Interviewer: We start with a 93-residue minibinder against a DUF6291 domain-containing protein from Oscillospiraceae. How does it sit?

The target sequence is: MNNPKRGFVIYFDNYPMLLEMPPEQRGLLFTALIQYADGRWRGDVTDPEEILVRWPSMGPQAQMGFRFMASAVDRDTQRWLLRRQAGERRRQQAREEGQSSKIHGSTVPCARAEPPDNHYSTDLEQTRRLVERIRSGGEETHGAI

The starting binder is: SDNALFRSIVGFMIRNHADDETAWKYLFDFLKKEGSPDELRIFAEFVKENGILDNPNVWRFFRRLLIESKDEDIIEVLVELLEELLEKKEEDQ

Predicted starting complex, target first:
């Protein structure tokens, strides 16, 4: 295995959650995270549930904590893979520049404002209408949900 | 306590994963299966206190819980909490 990943990051912001976790559950979560992180960069695991099935003694709150921390492992793993890929591109560019050193083109992408997505106002308004329907004794469930 | 652990877990989720749809799905699945009135109140209070009422995932999340809930006690808790969140949202505007 060329340039294997040697670990993963646990952030300080995890501390309050881990501290509240019973020590036995914390140990299960930590070991499961190592399995997930090692499997993730190798491509052997893509879903946290594949690891969680091996740990039946992990309680539901610890499982939720594991899932949230697994999301961070996913981002850490992706960042590592992209960094490795970028190194490969630099080596390829250096080889190409050694062959065509007189030609450099660079185009800086312009920032482009996209129209705002109205999903926020739709979700809020749908929620408000549902609450109003329930409070008015809504016998009809035919409205928009 | 279990409530302190739950509060710390949702705090971590919101600080680090508020735009991550998968995280909202995990929280939804947990609260739908395991959620108590206390846990629902804790989460709603956290949302209100931390000023994330502009995040559409908040409204989609609670609306979906309300739609899918079959327990009348949970429905009443959700409606009460949503009224408080809606009031807070209007005060913030």
């Amino acid at each position: 295995m060329n340039n294997p990943k040697r670990g993963f990051v646990i952030y300080f912001d995890n501390y309050p959650m881990l501290l509240e976790m019973p020590p036995e559950q914390r140990g299960l979560l930590f070991t499961a995270l190592i399995q997930y992180a090692d499997g993730r960069w190798r491509g052997d695991v893509t879903d946290p549930e594949e690891i969680l099935v091996r740990w039946p003694s992990m309680g539901p709150q610890a499982q939720m904590g594991f899932r949230f921390m697994a999301s961070a492992v996913d981002r850490d793993t992706q960042r590592w893979l992209l960094r490795r890929q970028a190194g490969e591109r630099r080596r390829q560019q250096a080889r190409e520049e050694g062959q065509s050193s007189k030609i450099h083109g660079s185009t800086v992408p312009c920032a482009r404002a996209e129209p705002p997505d109205n999903h926020y106002s739709t979700d809020l308004e749908q929620t408000r209408r549902l609450v109003e329907r329930i409070r008015s004794g809504g016998e009809e469930t035919h409205g928009a949900i | 306590s279990d409530n302190a652990l739950f509060r710390s877990i949702v705090g971590f989720m919101i600080r680090n994963h508020a735009d991550d749809e998968t995280a909202w799905k995990y929280l939804f699945d947990f609260l739908k299966k395991e959620g108590s009135p206390d846990e629902l109140r804790i989460f709603a209070e956290f949302v209100k206190e931390n000023g994330i009422l502009d995040n559409p995932n908040v409204w989609r999340f609670f609306r979906r819980l309300l739609i899918e809930s079959k327990d009348e006690d949970i429905i009443e808790v959700l409606v009460e909490l949503l009224e408080e969140l809606l009031e807070k949202k209007e005060e913030d505007q």

Designer: It spans two patches. Binder helices 1 and 2 cover the target's M17, Q61, M64 and F68, while helices 4 and 5 lie along the target's stretch from Y120 to R135. Every structure and change in binding here is computed, not measured. Each variant is built on, and compared with, the best design so far, which we call the reference.

Interviewer: Take the binder swaps D2->Q and F12->L, in helix 1. D2 makes a backbone hydrogen bond to the target's Q61, and F12 rests against its D13, N14, M17, F68 and M69. Is this variant predicted to bind better?

Designer: Yes, and it becomes the reference. Q2 keeps the backbone bond, L12 touches only M17, and the binder's R15 trades its salt bridge to target D13 for a bond to that residue's backbone. Leucine may fit more easily, but the contacts don't explain the gain.

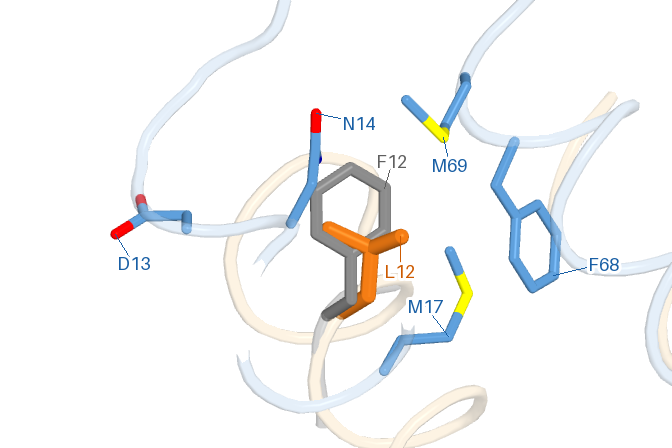
F12->L near target D13, N14, M17, F68 and M69, with the old side chain gray, the new one orange and target residues blue. Each close-up shows one of several predicted models, with close polar atoms joined by dashes; the text counts only contacts that most of the models share.

Interviewer: F30, in helix 2, lies against the target's P60, Q61 and M64, and E90, in helix 5, pairs with its R128. Do F30->E and E90->D strengthen the hold?

Designer: No, predicted binding gets weaker. D90 keeps the salt bridge, but E30 reaches only M64, and the binder's E39 loses its hydrogen bond to Q61. A charge probably substitutes poorly for a ring covering proline and methionine.

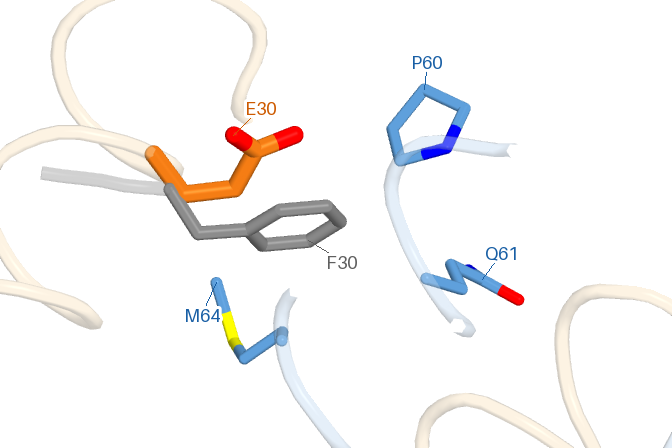
F30->E beside target P60, Q61 and M64.

Interviewer: Consider F6->L, R15->L, N16->R and E90->K. F6 grazes target Q61, R15 bonds to D13's backbone, N16 brushes D13 and N14, and E90 pairs with R128. Can this variant out-bind the reference?

Designer: No, it is predicted to fall short. L6 still grazes Q61, L15 leans on D13, and R16 forms a salt bridge with D13. But K90 loses R128, which it would tend to repel, and binder E39 releases Q61. Those losses may outweigh the new bridge.

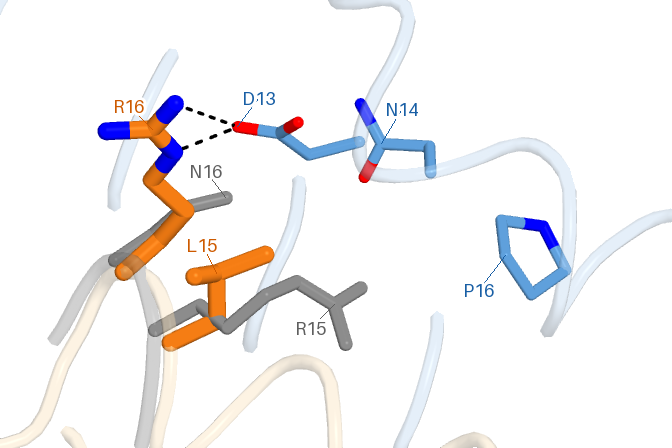
N16->R and R15->L near target D13, N14 and P16.

Interviewer: M13, in helix 1, contacts the target's F68, while E72 has no steady partner. Does the variant with M13->V and E72->K outperform the reference?

Designer: No, it underperforms badly in the prediction. V13 still meets F68 and K72 stays unpartnered, while binder R15 loses its bond to D13. Short, branched valine may fill the space poorly and is less suited to a helix, though the charge reversal could also matter.

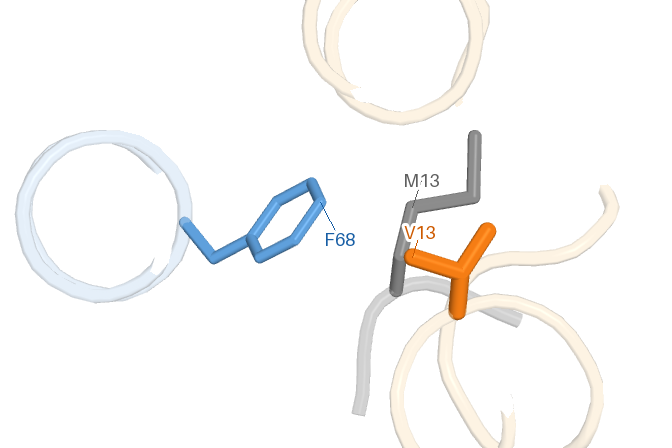
M13->V beside target F68.

Interviewer: What about A23->S, F28->Y, F30->Y and L86->I? A23 touches target F68, F28 has no steady contact, F30 covers P60, Q61 and M64, and L86 meets R128 and V131. Do these swaps hurt binding?

Designer: No, they are predicted to help, and all carry into the new reference. S23 stays on F68, Y28 remains unpartnered, and I86 keeps only R128. Y30 preserves the ring's contacts and adds a hydrogen bond to Q61. That is attractive chemistry, but no swap can take the credit alone.

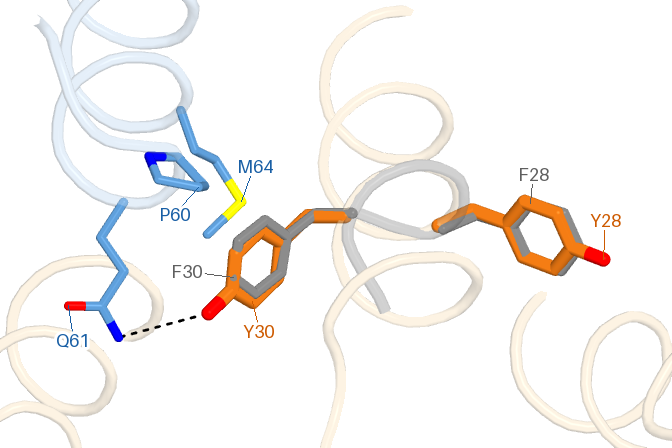
F30->Y and F28->Y, with target P60, Q61 and M64.

Interviewer: Now M13->L, Y30->T, D54->M and I67->L. M13 touches target F68, Y30 covers P60, Q61 and M64, and the loop residue D54 skims Y120. I67 meets L130 and makes a backbone bond with H142. Is this set deleterious?

Designer: Yes, strongly so in the model. L13 keeps F68, M54 still skims Y120, and L67 retains only L130. T30 touches just M64, giving up the Q61 hydrogen bond. Losing the ring is a likely contributor, since threonine cannot span that surface.

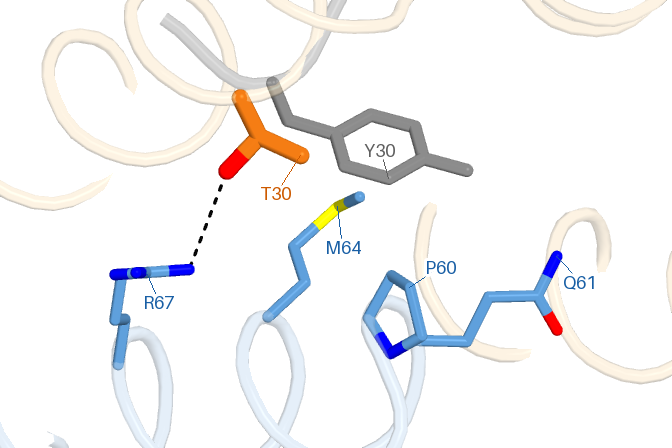
Y30->T near target P60, Q61, M64 and R67.

Interviewer: The loop residue D20 brushes the target's S71, and E83, in helix 5, touches V131 and pairs with R135. Do D20->L and E83->D make a better binder?

Designer: No, it is predicted to be comparable, so the reference stays. L20 remains peripheral, and D83 loses V131 but keeps the salt bridge. Charge may matter more than length there.

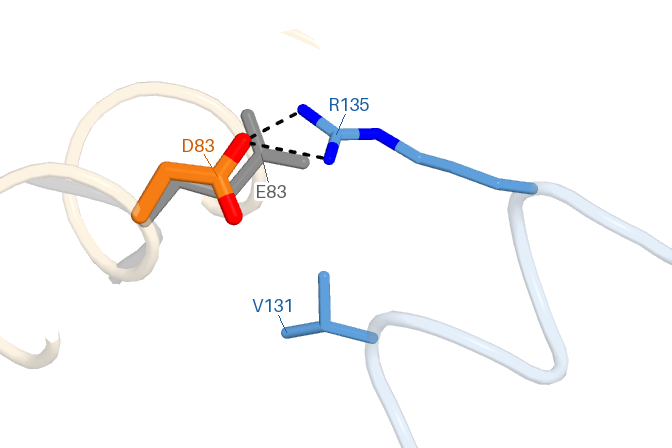
E83->D beside target V131 and R135.

Interviewer: Y26, in helix 2, lies against the target's R67 and F68, and E90 pairs with R128. Do Y26->E and E90->R tighten the grip?

Designer: No, the computed binding weakens. E26 gains a salt bridge with R67 but leaves F68, and R90 has no steady partner. The new ion pair apparently cannot repay the loss of both an aromatic contact and the bridge to R128.

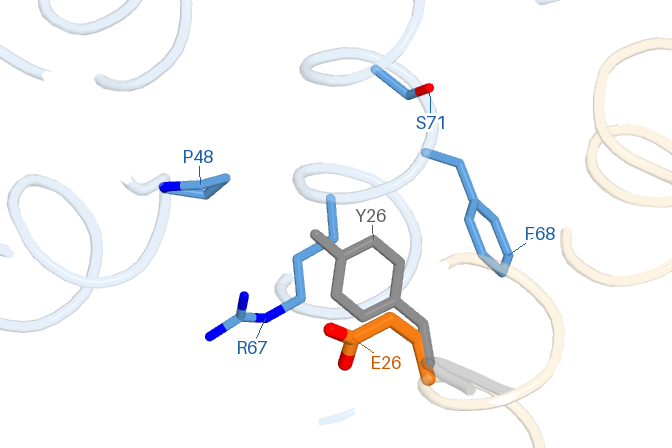
Y26->E near target P48, R67, F68 and S71.

Interviewer: Take R15->M, E34->K, R60->F and K89->R. On the target, R15 bonds to D13's backbone, E34 touches P60, R60 pairs with D123, and K89 rests on L124. Can this variant beat the reference?

Designer: No, it falls short in the prediction. K34 and R89 keep the old contacts, but M15 and F60 have no steady partners. Removing arginines that suit the target's acidic spots plausibly contributes.

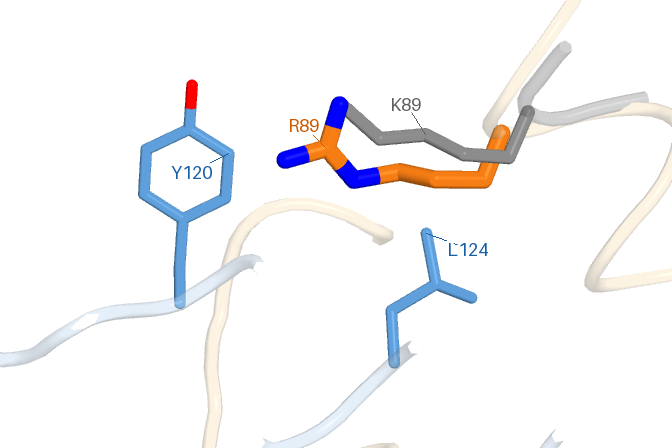
K89->R beside target Y120 and L124.

Interviewer: With E34 touching target P60 and D54 skimming Y120, does the variant with E34->S and D54->N outperform the reference?

Designer: No, they are predicted to perform alike, and neither swap is kept. S34 lets go of P60, and N54 still skims Y120. That contact with the proline looks dispensable.

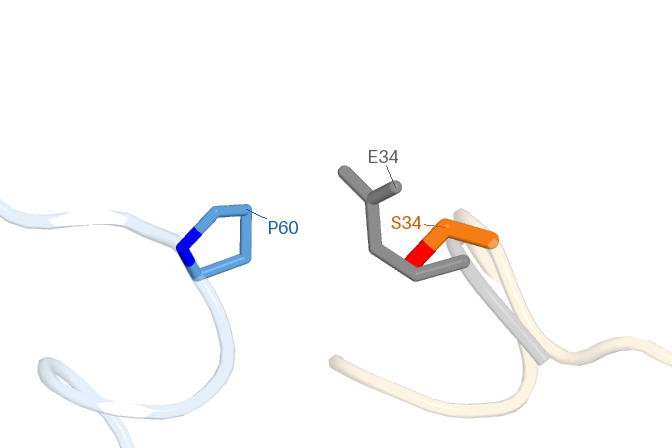
E34->S beside target P60.

Interviewer: Consider I9->E, R15->E, D20->N and Y30->W. I9, in helix 1, nestles among the target's M17, Q61, M64 and F68. R15 bonds to D13's backbone, D20 brushes S71, and Y30 covers P60, Q61 and M64. Do the swaps hurt?

Designer: Yes, predicted binding suffers greatly. The variant has no reliable placement on the target, so its contacts cannot be read. Burying glutamate in a largely nonpolar site is a likely problem, though E15 could also repel D13 and W30 could crowd its neighbors.

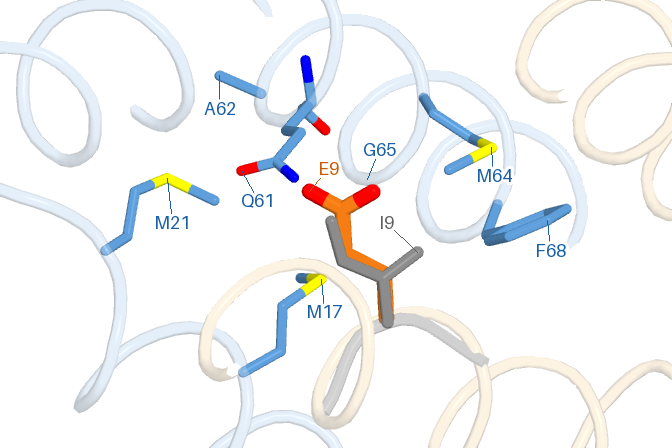
I9->E, with the variant laid onto the earlier design's pose, among target M17, M21, Q61, A62, M64, G65 and F68.

Interviewer: How about S23->A, L27->V, E34->Q and R60->K? The old residues touch the target's F68, M64, P60 and D123 respectively, R60 through a salt bridge. Are these swaps deleterious?

Designer: No, they are computed to be neutral, and the reference stands. A23 and Q34 keep their partners, V27 shifts to F68, and K60 touches D123 without the bridge. So that bridge seems inessential, as does the serine at 23.

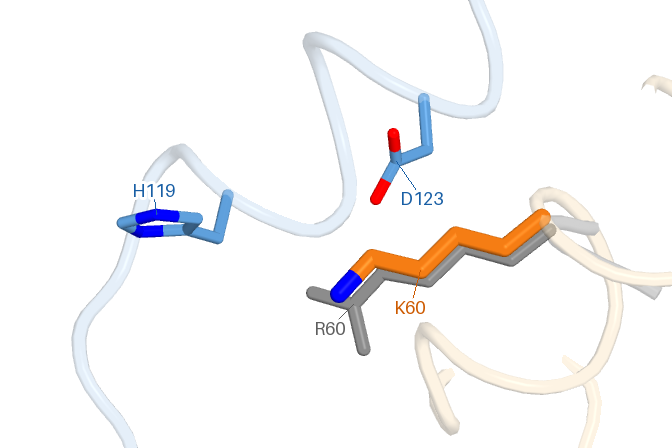
R60->K near target H119 and D123.

Interviewer: L5, in helix 1, sits against the target's E20, M21 and Q61, while N16 brushes D13, N14 and R75. Is a variant with L5->K and N16->H the better binder?

Designer: No, it is predicted to be far worse. H16 gains a hydrogen bond to D13, but K5 loses M21. The binder's Q2, F6 and Y30 also lose contacts with Q61, M64 and P60 respectively. Leucine may be seating this end of the helix in a way charged lysine cannot.

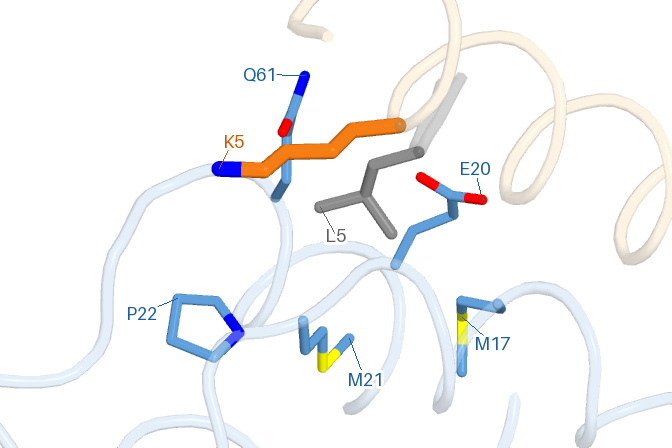
L5->K near target M17, E20, M21, P22 and Q61.

Interviewer: Now L5->S, L66->A, I75->V and E83->Q. L5 meets target E20, M21 and Q61, and L66, in helix 4, lies on L130 and I134. I75 grazes I134, and E83 touches V131 and pairs with R135. Does the hold strengthen?

Designer: No, predicted binding gets much weaker. S5 only hydrogen-bonds to Q61, while A66, V75 and Q83 make just glancing contact. Binder R60 also loses D123. Both patches give up nonpolar packing and the R135 bridge disappears, so the damage may be shared.

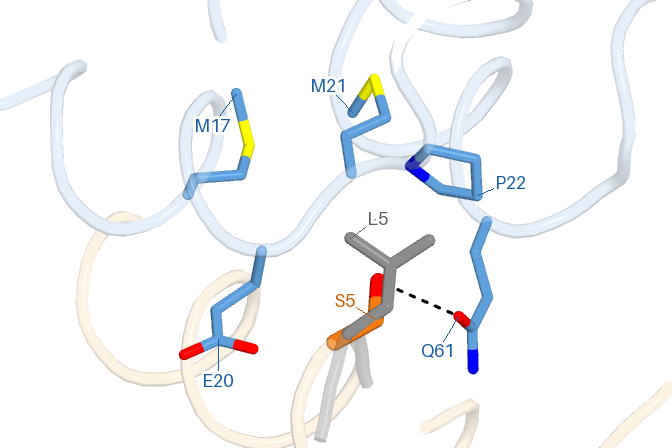
L5->S near target M17, E20, M21, P22 and Q61.

Interviewer: Y30 covers the target's P60, Q61 and M64, and both it and E39, in helix 3, hydrogen-bond to Q61. With Y30->F and E39->K, can the variant out-bind the reference?

Designer: No, the prediction is a tie, so the reference stays. F30 keeps the packing, K39 only grazes Q61, and both hydrogen bonds go, though binder F6 gains a backbone bond to Q61. This suggests the ring at 30 matters more than its hydroxyl.

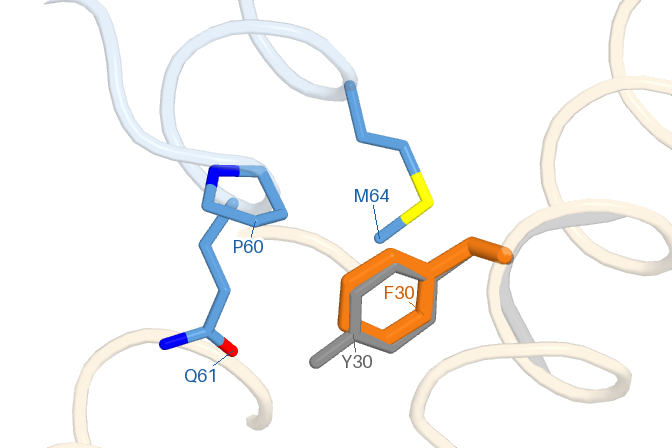
Y30->F beside target P60, Q61 and M64.

Interviewer: I9 sits among the target's M17, Q61, M64 and F68, and M13 touches F68. Does the variant with I9->L and M13->F outperform the reference?

Designer: Yes, it is predicted to, and both swaps are kept. L9 holds the same partners and F13 meets F68. Binder L12 now reaches F68 too, while H17 loses its bond to that residue's backbone. Leucine suits a helix and a ring may fit F68 more snugly, but their effects cannot be separated.

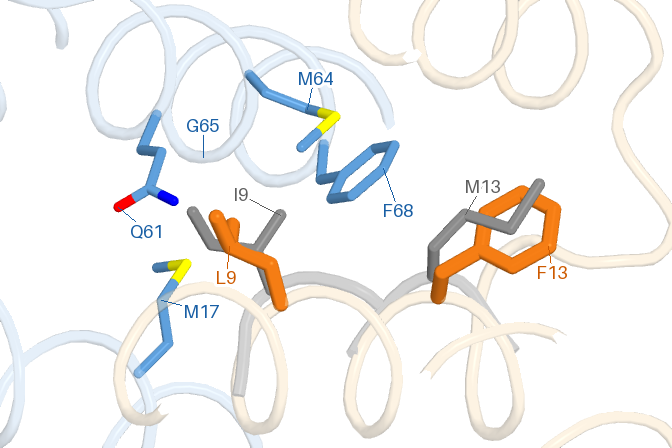
I9->L and M13->F among target M17, Q61, M64, G65 and F68.

Interviewer: Which design comes out best?

Designer: That last variant, predicted to bind far better than the start, with a confidently modelled interface. It carries D2->Q, I9->L, F12->L, M13->F, A23->S, F28->Y, F30->Y and L86->I.

Its sequence is: SQNALFRSLVGLFIRNHADDETSWKYLYDYLKKEGSPDELRIFAEFVKENGILDNPNVWRFFRRLLIESKDEDIIEVLVELLEELIEKKEEDQ

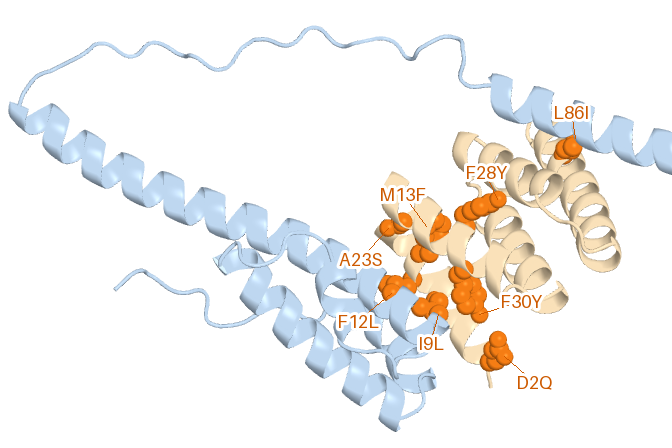
The final complex, with the target pale blue, the binder pale orange and side chains that differ from the start as orange spheres.

Interviewer: What does this target want from a binder?

Designer: The predictions favor nonpolar cover over the target's M17, M21, M64 and F68. On the binder, that means leucines at 5, 9 and 12, phenylalanine at 13, tyrosine at 26, and tyrosine or phenylalanine at 30. On the second patch, the best design keeps L66 against target L130 and I134, with acids at 83 and 90 facing R135 and R128. Its W59, R63 and L82 also pack there, though none is ever swapped. Binder positions 20, 34 and 54 look tolerant.

Since swaps come in groups, each preference is an inference. Still, the predictions argue against charged or small polar residues at 5, 9 and 30, valine or leucine at 13, positive charge at 90, and giving up nonpolar packing for a new salt bridge.